# A minibinder against scabies mite glutathione S-transferase 1-1

The target was glutathione S-transferase 1-1 from the scabies mite, Sarcoptes scabiei, a member of an enzyme family that attaches glutathione to reactive compounds.

Target sequence: MAKPTFYYMPESPPCRTVMAVARMIGLDMEMKKLNLRNKEHLTPEFLKINPMHKVPTLVEPDGFALGESRAISTYIIQKYKPSSPLYPVDDLRRRAHIDGWLQYDCSTLGPALRAVIMDRMYGGGLNENRLNQTKETLKTLNEVLKALEGRYLLDDQITVADISMYFSCNMIEVLPDLEMSDYEHLCKWYKNMTEAMNAVDHDGLFAEAIQSAKKYIAEKL

Starting binder, 67 residues: SAKELFNTMDDDEKKMFFMILESGYGKKLYKKLKKELPDASEEDIDEAYDELIIIQAWEDVAIFFRN

The two are predicted to dock like this:
């Protein structure tokens, strides 16, 4: 049976989101790791398949290509395991809440963490104003999680939103300027998610990516 | 060539290229490159430098700017 091809870099959190989702739904994919130092994103093969020239990219055997990790993640659930509670097709309001969290991750959480990373690596030092804004974002998220009282973002059932936000939050663990334990409920959620992701990290790739990211950032300081 | 590679970059990658180029990290990289290639011409050093900045920009965007 022909299977989709997934173009990725393990160092990229959105790629890990798709990998985790695929593993949890039992989707076997042909894994194509790209080495950007070797210009593999510029090969004629990749350029023909992916007009966006980016990771993550999923390509079906018939040539359908899709970027954006959150779109890829919901697509593969709906196509390959529509019964999965990761993204329920038969519960409109629950799906709307999942979509809301996915949008929050893309529009608010991710950018807040990226701002601190860029200041650390290239900004000539820490910008206290931006760091405080990011800390306020994390504080607000912590209060939302406190009020929800679930094991995961929506309740005791893990969803694709949890997976996406978990890999974004890996950056909290990587940055010396942020401390997860300052946010009790976020920290508890993160531990729950680490346990869940460890169950599908049988090759240690997700854990290794965090250590690699710490090293990568340290080399730029 | 570094010019040809630069022309393949999208807007995010180009923005990152200039951010790295203007940073303390970029300046340290140039100095390191001159130390590692003491016999190379200035033109060859500049070409190698631009290519390394391009590679760093590709990696940074892929790791931090993709969704």
């Amino acid at each position: 049976m022909a299977k989709p091809t997934f173009y990725y870099m393990p160092e990229s959190p959105p790629c890990r989101t798709v990998m985790a989702v695929a593993r949890m739904i039992g989707l076997d994919m042909e894994m194509k790791k790209l080495n950007l130092r070797n210009k593999e994103h510029l090969t004629p093969e990749f350029l023909k398949i992916n007009p966006m020239h980016k990771v993550p990219t999923l390509v079906e055997p018939d040539g359908f290509a899709l970027g954006e990790s959150r779109a890829i993640s919901t697509y593969i659930i709906q196509k390959y395991k529509p019964s999965s509670p990761l993204y329920p097709v038969d519960d409109l309001r629950r799906r709307a809440h999942i979509d809301g969290w996915l949008q929050y991750d893309c529009s608010t959480l991710g950018p807040a963490l990226r701002a601190v990373i860029m200041d650390r690596m290239y900004g000539g030092g820490l910008n206290e104003n931006r760091l405080n804004q990011t800390k306020e974002t994390l504080k607000t998220l912590n209060e939302v999680l406190k009020a929800l009282e679930g094991r995961y973002l929506l309740d005791d059932q893990i969803t694709v939103a949890d997976i996406s936000m978990y890999f974004s939050c890996n950056m909290i663990e990587v940055l010396p300027d942020l401390e997860m334990s300052d946010y009790e409920h976020l920290c508890k959620w993160y531990k729950n998610m680490t346990e869940a992701m460890n169950a599908v990290d049988h090759d240690g790739l997700f854990a290794e990516a965090i250590q690699s990211a710490k090293k990568y950032i340290a080399e730029k300081l | 060539s570094a010019k040809e590679l630069f022309n393949t970059m999208d807007d995010d990658e180009k923005k990152m290229f200039f951010m790295i180029l203007e940073s303390g990290y970029g300046k340290k990289l140039y100095k390191k490159l001159k130390k590692e290639l003491p016999d190379a011409s200035e033109e060859d050093i500049d070409e190698a430098y631009d290519e390394l900045i391009i590679i760093q920009a590709w990696e940074d965007v892929a790791i931090f700017f993709r969704n």

The site on the target combined a largely hydrophobic patch around Met118, Met121 and Tyr122, the C-terminal helix bearing Tyr216 and Lys220, and a positively charged flank including Arg37, Lys39 and Lys54. All structures and binding outcomes here were computed, not measured. Each mutant was built from, and compared with, the best design so far, called the template. Swapped residues always belong to the binder, and the partners they touch belong to the target.

## The hydrophobic patch and the target's C-terminal helix

The first mutant had threonine in place of Asp60 and methionine in place of Phe65, both in the binder's fourth helix. Asp60 had hydrogen-bonded to Tyr122 and Tyr216 and formed a salt bridge with Lys220, while Phe65 lay against Arg114 and Met118. The pair was predicted to improve binding, and this mutant became the template. Thr60 gave up the salt bridge, kept the bond to Tyr122 and reached Met118; Met65 retained its predecessor's partners. Burying a charge is costly, so threonine may have suited this greasy patch better, but neither swap was tested alone.

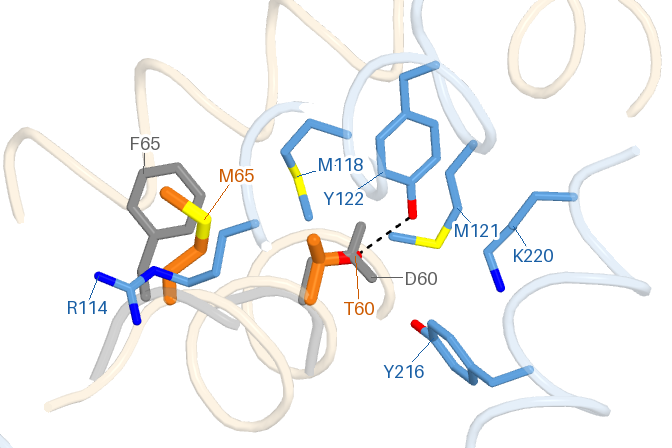
Threonine for Asp60 and methionine for Phe65 near the target's Arg114, Met118, Tyr122 and Tyr216, with old side chains gray, new ones orange and target residues blue. Dashes in these pictures mark polar contacts in a single prediction; some don't hold up in repeat predictions, and the text doesn't count them.

Next came aspartate in place of Gln56, which had hydrogen-bonded to Tyr216 and Lys220 from the same binder helix. The predicted effect was neutral, and the template stayed. Asp56 formed a salt bridge with Lys220 but no bond to Tyr216, so the gain and loss may have cancelled.

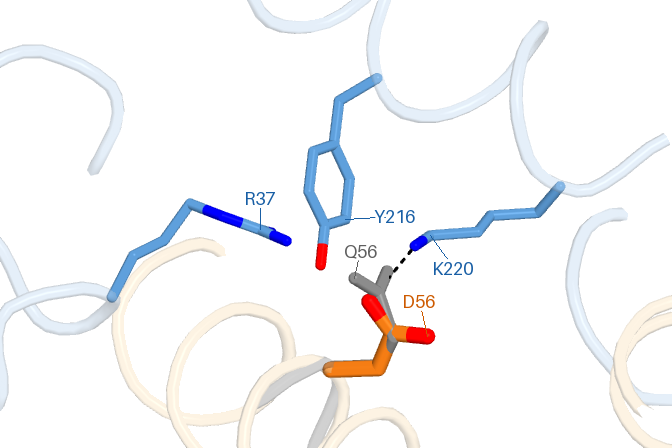
Aspartate in place of Gln56, beside the target's Tyr216 and Lys220.

Arginine in place of Tyr25, in the third helix, was paired with leucine in place of Trp58, in the fourth. The tyrosine had rested on Lys220, and the tryptophan had spanned Leu36, Lys39, His41 and Leu42. This mutant ranked lower. Arg25 bonded to the backbone of Met121, Ile217 and Ala218, while Leu58 touched only Leu36 and His53. Losing the broad tryptophan ring plausibly outweighed the new bonds, though either swap could have been responsible.

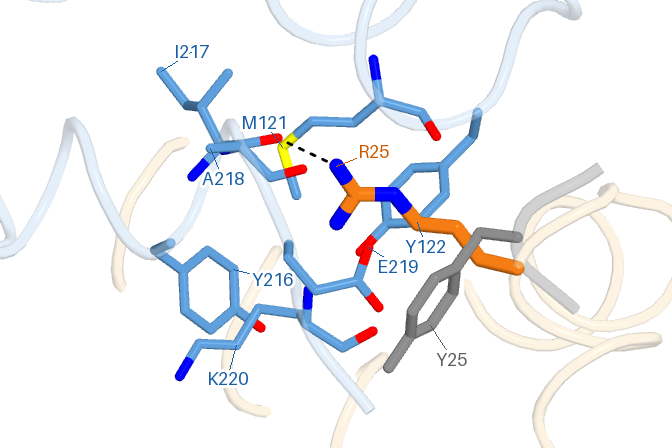
Arginine in place of Tyr25, with the target's Met121, Tyr122, Ile217, Ala218 and Lys220.

## The face toward the target's Arg37 and Lys39

Another fourth-helix mutant carried valine in place of Ile55 and methionine in place of Glu59. Ile55 had leaned on Arg37. Glu59 had formed a salt bridge with that arginine, hydrogen-bonded to Tyr216 and touched Leu36. Together the swaps were predicted to impair binding severely, and no reliable complex emerged. Methionine cannot form a salt bridge and valine offers less surface, so both may have loosened the hold on Arg37.

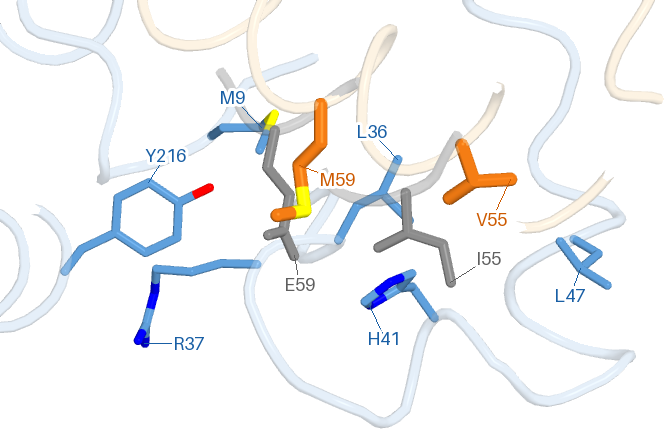
Valine for Ile55 and methionine for Glu59, near the target's Leu36, Arg37 and Tyr216.

Earlier in that helix, tryptophan in place of Glu51 altered a residue that had paired with Lys39. The predicted effect was strongly negative, with no trustworthy placement of the binder. The lost charge or the added bulk could have been the cause.

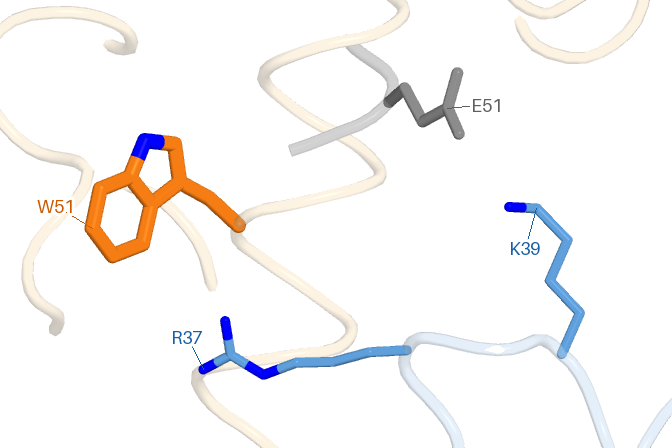
Tryptophan in place of Glu51, overlaid on the template's pose by the target's Arg37 and Lys39.

Aspartate in place of Glu59 kept the charge but shortened the side chain that linked Arg37 and Tyr216. This was predicted to destabilize the complex greatly. Asp59 still touched Leu36 and Tyr216, but both the salt bridge and the hydrogen bond were gone. Apparently the acid needed glutamate's extra methylene to reach its partners.

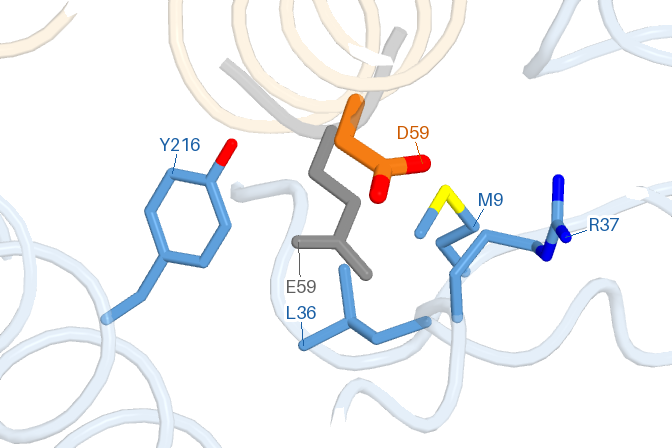
Aspartate in place of Glu59, among the target's Leu36, Arg37 and Tyr216.

## The two sides of the site

Asparagine in place of Gln56 shortened the amide that bonded to Tyr216 and Lys220. The mutant ranked higher and became the template, carrying Asn56 forward with Thr60 and Met65. Asn56 kept a hydrogen bond to Lys220 and made one with Tyr216 that involved backbone. Elsewhere, the binder's Thr8 met Pro44, and its Trp58 traded Lys39 and His41 for Leu47. Since the equally short aspartate had brought no gain, the advantage probably lay in being both short and neutral.

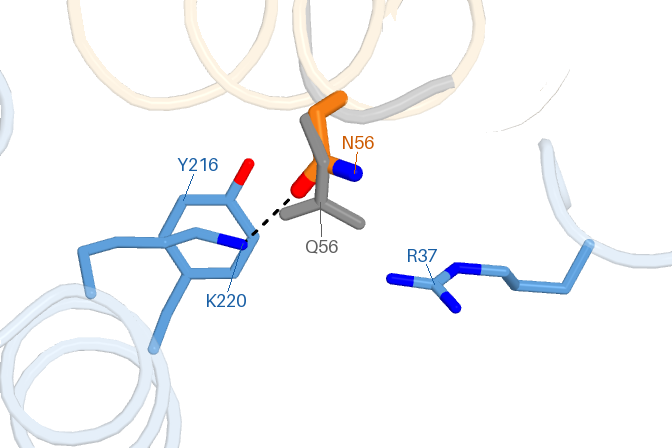
Asparagine in place of Gln56, beside the target's Tyr216 and Lys220.

Across the site, tryptophan in place of Asp10 changed a loop residue that had formed a salt bridge with Lys54. The swap was predicted to impair binding. Trp10 spread over Pro51, Met52, His53 and Lys54 and bonded to the Met52 backbone. The wider contact seemingly did not repay the lost charge pair and the need to accommodate a large ring.

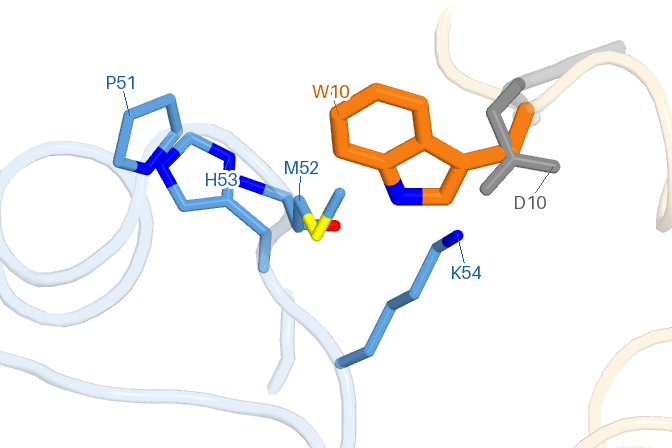
Tryptophan in place of Asp10, along the target's Pro51, Met52, His53 and Lys54.

Methionine in place of Ile63 came with histidine in place of Arg66. The isoleucine, in the fourth helix, had nestled against Met9, Glu11 and Tyr216; the arginine, in the binder's tail, had lain along Lys54. The ranking barely moved, and neither swap was kept. Met63 exchanged Met9 for Ala213, while His66 stayed on Lys54 and bonded to the Val55 backbone. Both substitutes appeared to fill much the same roles as before.

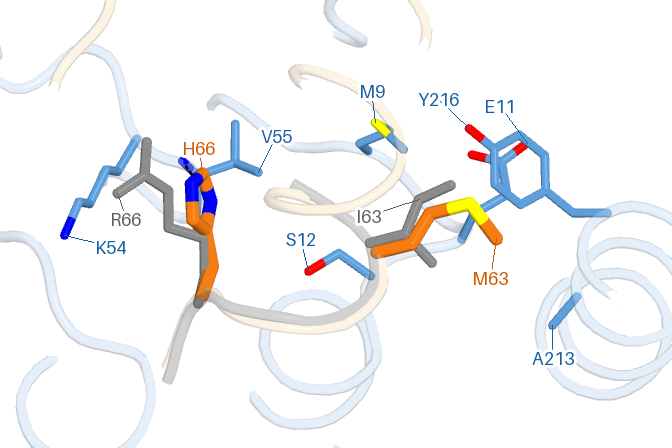
Methionine for Ile63 and histidine for Arg66, with the target's Glu11, Lys54, Val55, Ala213 and Tyr216.

In the second helix, valine in place of Ile20 trimmed one carbon from a side chain resting on Tyr122. The predicted effect was large and negative. Val20 still touched Tyr122, so the contacts did not readily explain the drop. Looser packing there, or within the binder itself, was one possibility.

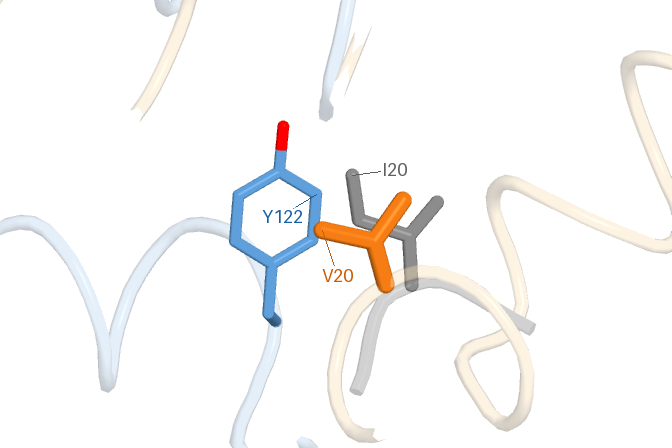
Valine in place of Ile20, next to the target's Tyr122.

Arginine in place of Lys28 was combined with methionine in place of Ile63. From the third helix, Lys28 had bonded to the Leu221 backbone, while Ile63 sat against Met9, Glu11 and Tyr216. Predicted binding was essentially unchanged, and the template stood. Arg28 added a bond to the Lys220 backbone, and Met63 again reached Ala213. Both swaps preserved the side chain's general character, which probably explained the tolerance.

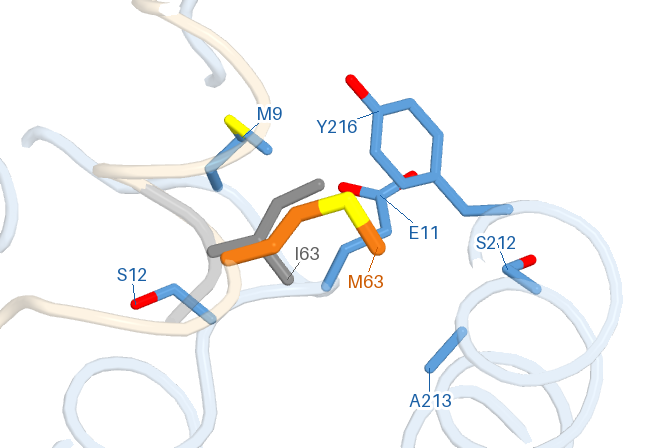
Methionine in place of Ile63, near the target's Met9, Glu11, Ala213 and Tyr216.

## The fourth helix and its supporting contacts

Alanine in place of Glu59 cut back the side chain that touched Leu36 and bridged Arg37 and Tyr216. The mutant ranked far lower and had no dependable bound structure. A methyl group could make neither polar interaction, which supported the reading that this glutamate anchored the helix.

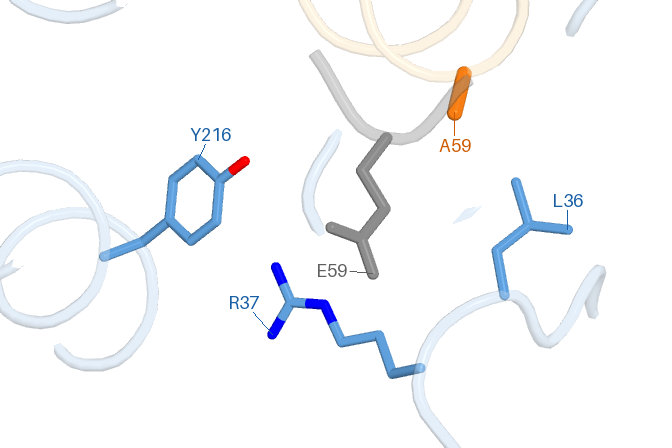
Alanine in place of Glu59, facing the target's Leu36, Arg37 and Tyr216.

Glutamate in place of Asp12 accompanied histidine in place of Arg66. Asp12, in the second helix, had no consistent partner, and Arg66 lay along Lys54. The predicted effect was negligible, so the template was retained. Glu12 likewise found no lasting contact, and His66 again bonded to the Val55 backbone. As in the other His66 mutant, the salt bridge from the binder's Asp10 to Lys54 disappeared, perhaps offsetting that bond.

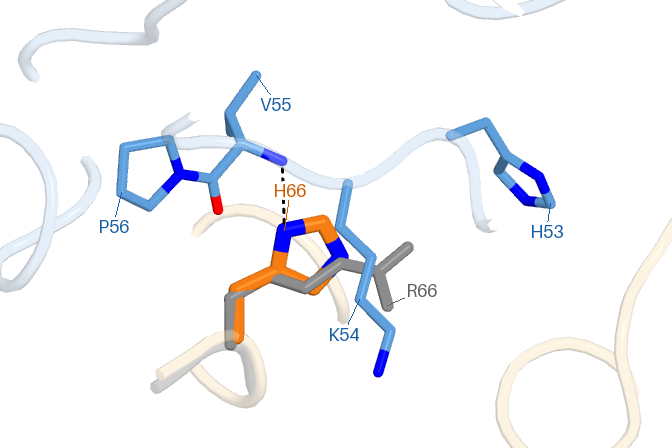
Histidine in place of Arg66, beside the target's His53, Lys54 and Val55.

Valine in place of Ile20, the neighbour of the target's Tyr122, was then joined by leucine in place of Ala40, a loop residue with no regular target contact. The pair was predicted to destabilize the complex severely, and the binder's position was uncertain. Val20 alone had already caused a large drop, so the leucine's contribution was unclear.

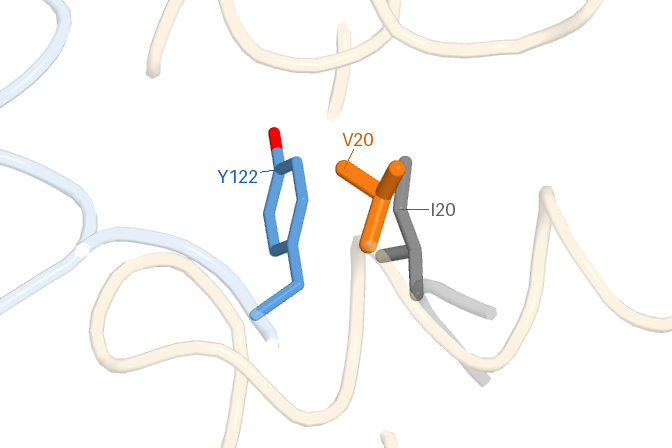
Valine in place of Ile20, overlaid on the template's pose at the target's Tyr122.

Serine in place of Thr8 was tried with lysine in place of Asp10. Thr8, in the first helix, had touched Pro44, and Asp10 had paired with Lys54. The swaps were predicted to impair binding greatly, leaving no credible docked arrangement. Repulsion between Lys10 and the target's Lys54 was a reasonable suspect, although the serine may have contributed.

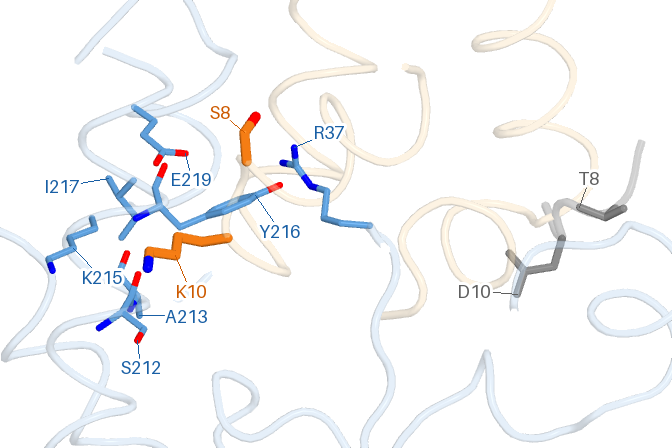
Serine for Thr8 and lysine for Asp10, overlaid on the template's pose, with the target's Arg37, Lys215, Tyr216 and Glu219 drawn.

Alanine in place of Ile63 shrank the side chain wedged against Met9, Glu11 and Tyr216. The predicted effect was strongly negative, and no convincing complex formed. Since methionine had been tolerated here, the position probably required hydrophobic bulk more than an exact shape.

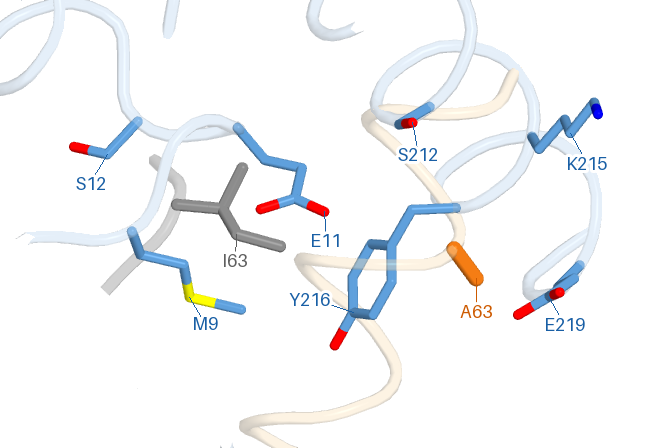
Alanine in place of Ile63, overlaid on the template's pose near the target's Met9, Glu11 and Tyr216.

Glutamine in place of Met19 went with lysine in place of Glu59. Met19, in the second helix, had lain against Tyr122, while Glu59 held Arg37 and Tyr216. This mutant ranked much lower, without a reliable binding pose. Lysine would have set a positive charge against Arg37, and glutamine would have made the Tyr122 contact more polar; their effects could not be separated.

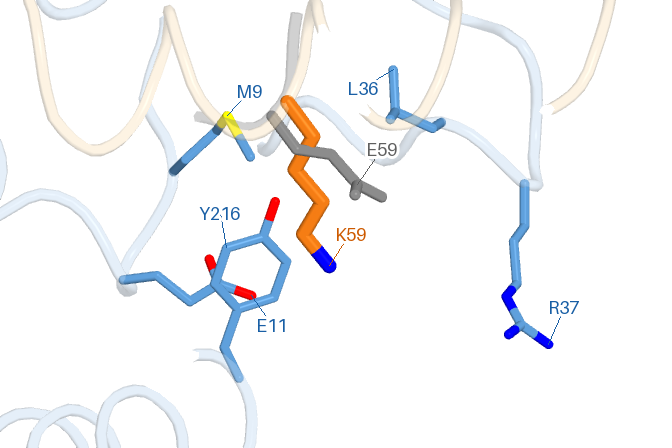
Lysine in place of Glu59, near the target's Leu36, Arg37 and Tyr216.

Tyrosine in place of Glu13 was paired with leucine in place of Glu59. Glu13, in the second helix, had only grazed His53, whereas Glu59 bonded to Arg37 and Tyr216. The combination was predicted to destabilize the complex greatly, and its geometry could not be trusted. Leucine's inability to make either bond was the likeliest cause, given the other position 59 mutants, though Tyr13 was never tested alone.

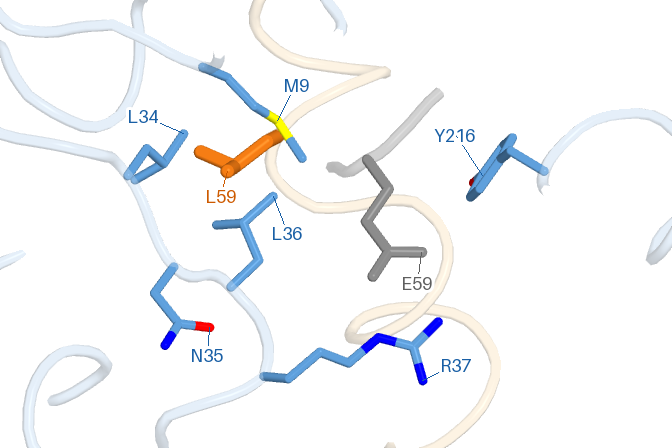
Leucine in place of Glu59, overlaid on the template's pose by the target's Leu36, Arg37 and Tyr216.

## The interface as a whole

The best design carried asparagine in place of Gln56, threonine in place of Asp60 and methionine in place of Phe65. It ranked far higher than the starting binder, with a confidently predicted interface.

Final sequence: SAKELFNTMDDDEKKMFFMILESGYGKKLYKKLKKELPDASEEDIDEAYDELIIINAWETVAIFMRN

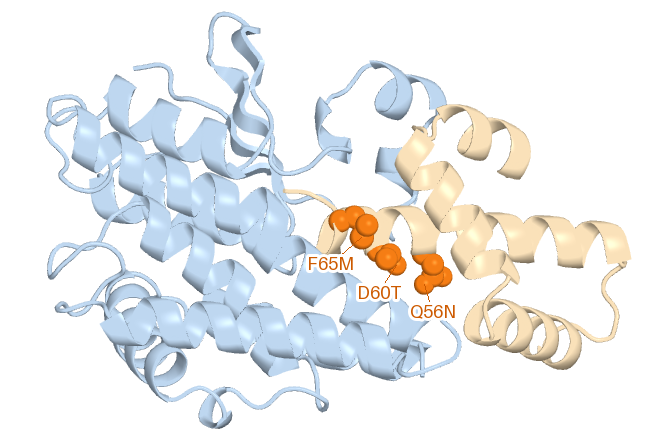
The final complex, with the target pale blue, the binder pale orange and the side chains that differ from the start as orange spheres.

The predictions favored a fourth helix with precise polar contacts. Binder position 59 called for glutamate, long enough to reach the target's Arg37 and Tyr216, and position 56 for a short neutral amide by Lys220. Thr60 and Met65 were favored as a pair against the target's Met118. The acids at binder positions 10 and 51, facing Lys54 and Lys39, were best retained.

Hydrophobic packing carried much of the rest. The predictions favored isoleucine at binder position 20 against Tyr122, and isoleucine or methionine at 63 against Tyr216. Trp58 appeared worth keeping, though it was changed only in a double mutant. The binder's Phe64 lay against Ile117, Met118, Met121, Tyr216 and Ile217 but was never varied. The changes to avoid, on these predictions, were shortening or neutralizing Glu59, shrinking Ile20 or Ile63, replacing the lysine-facing acids with bulky rings and, probably, reversing a charge opposite Arg37 or Lys54.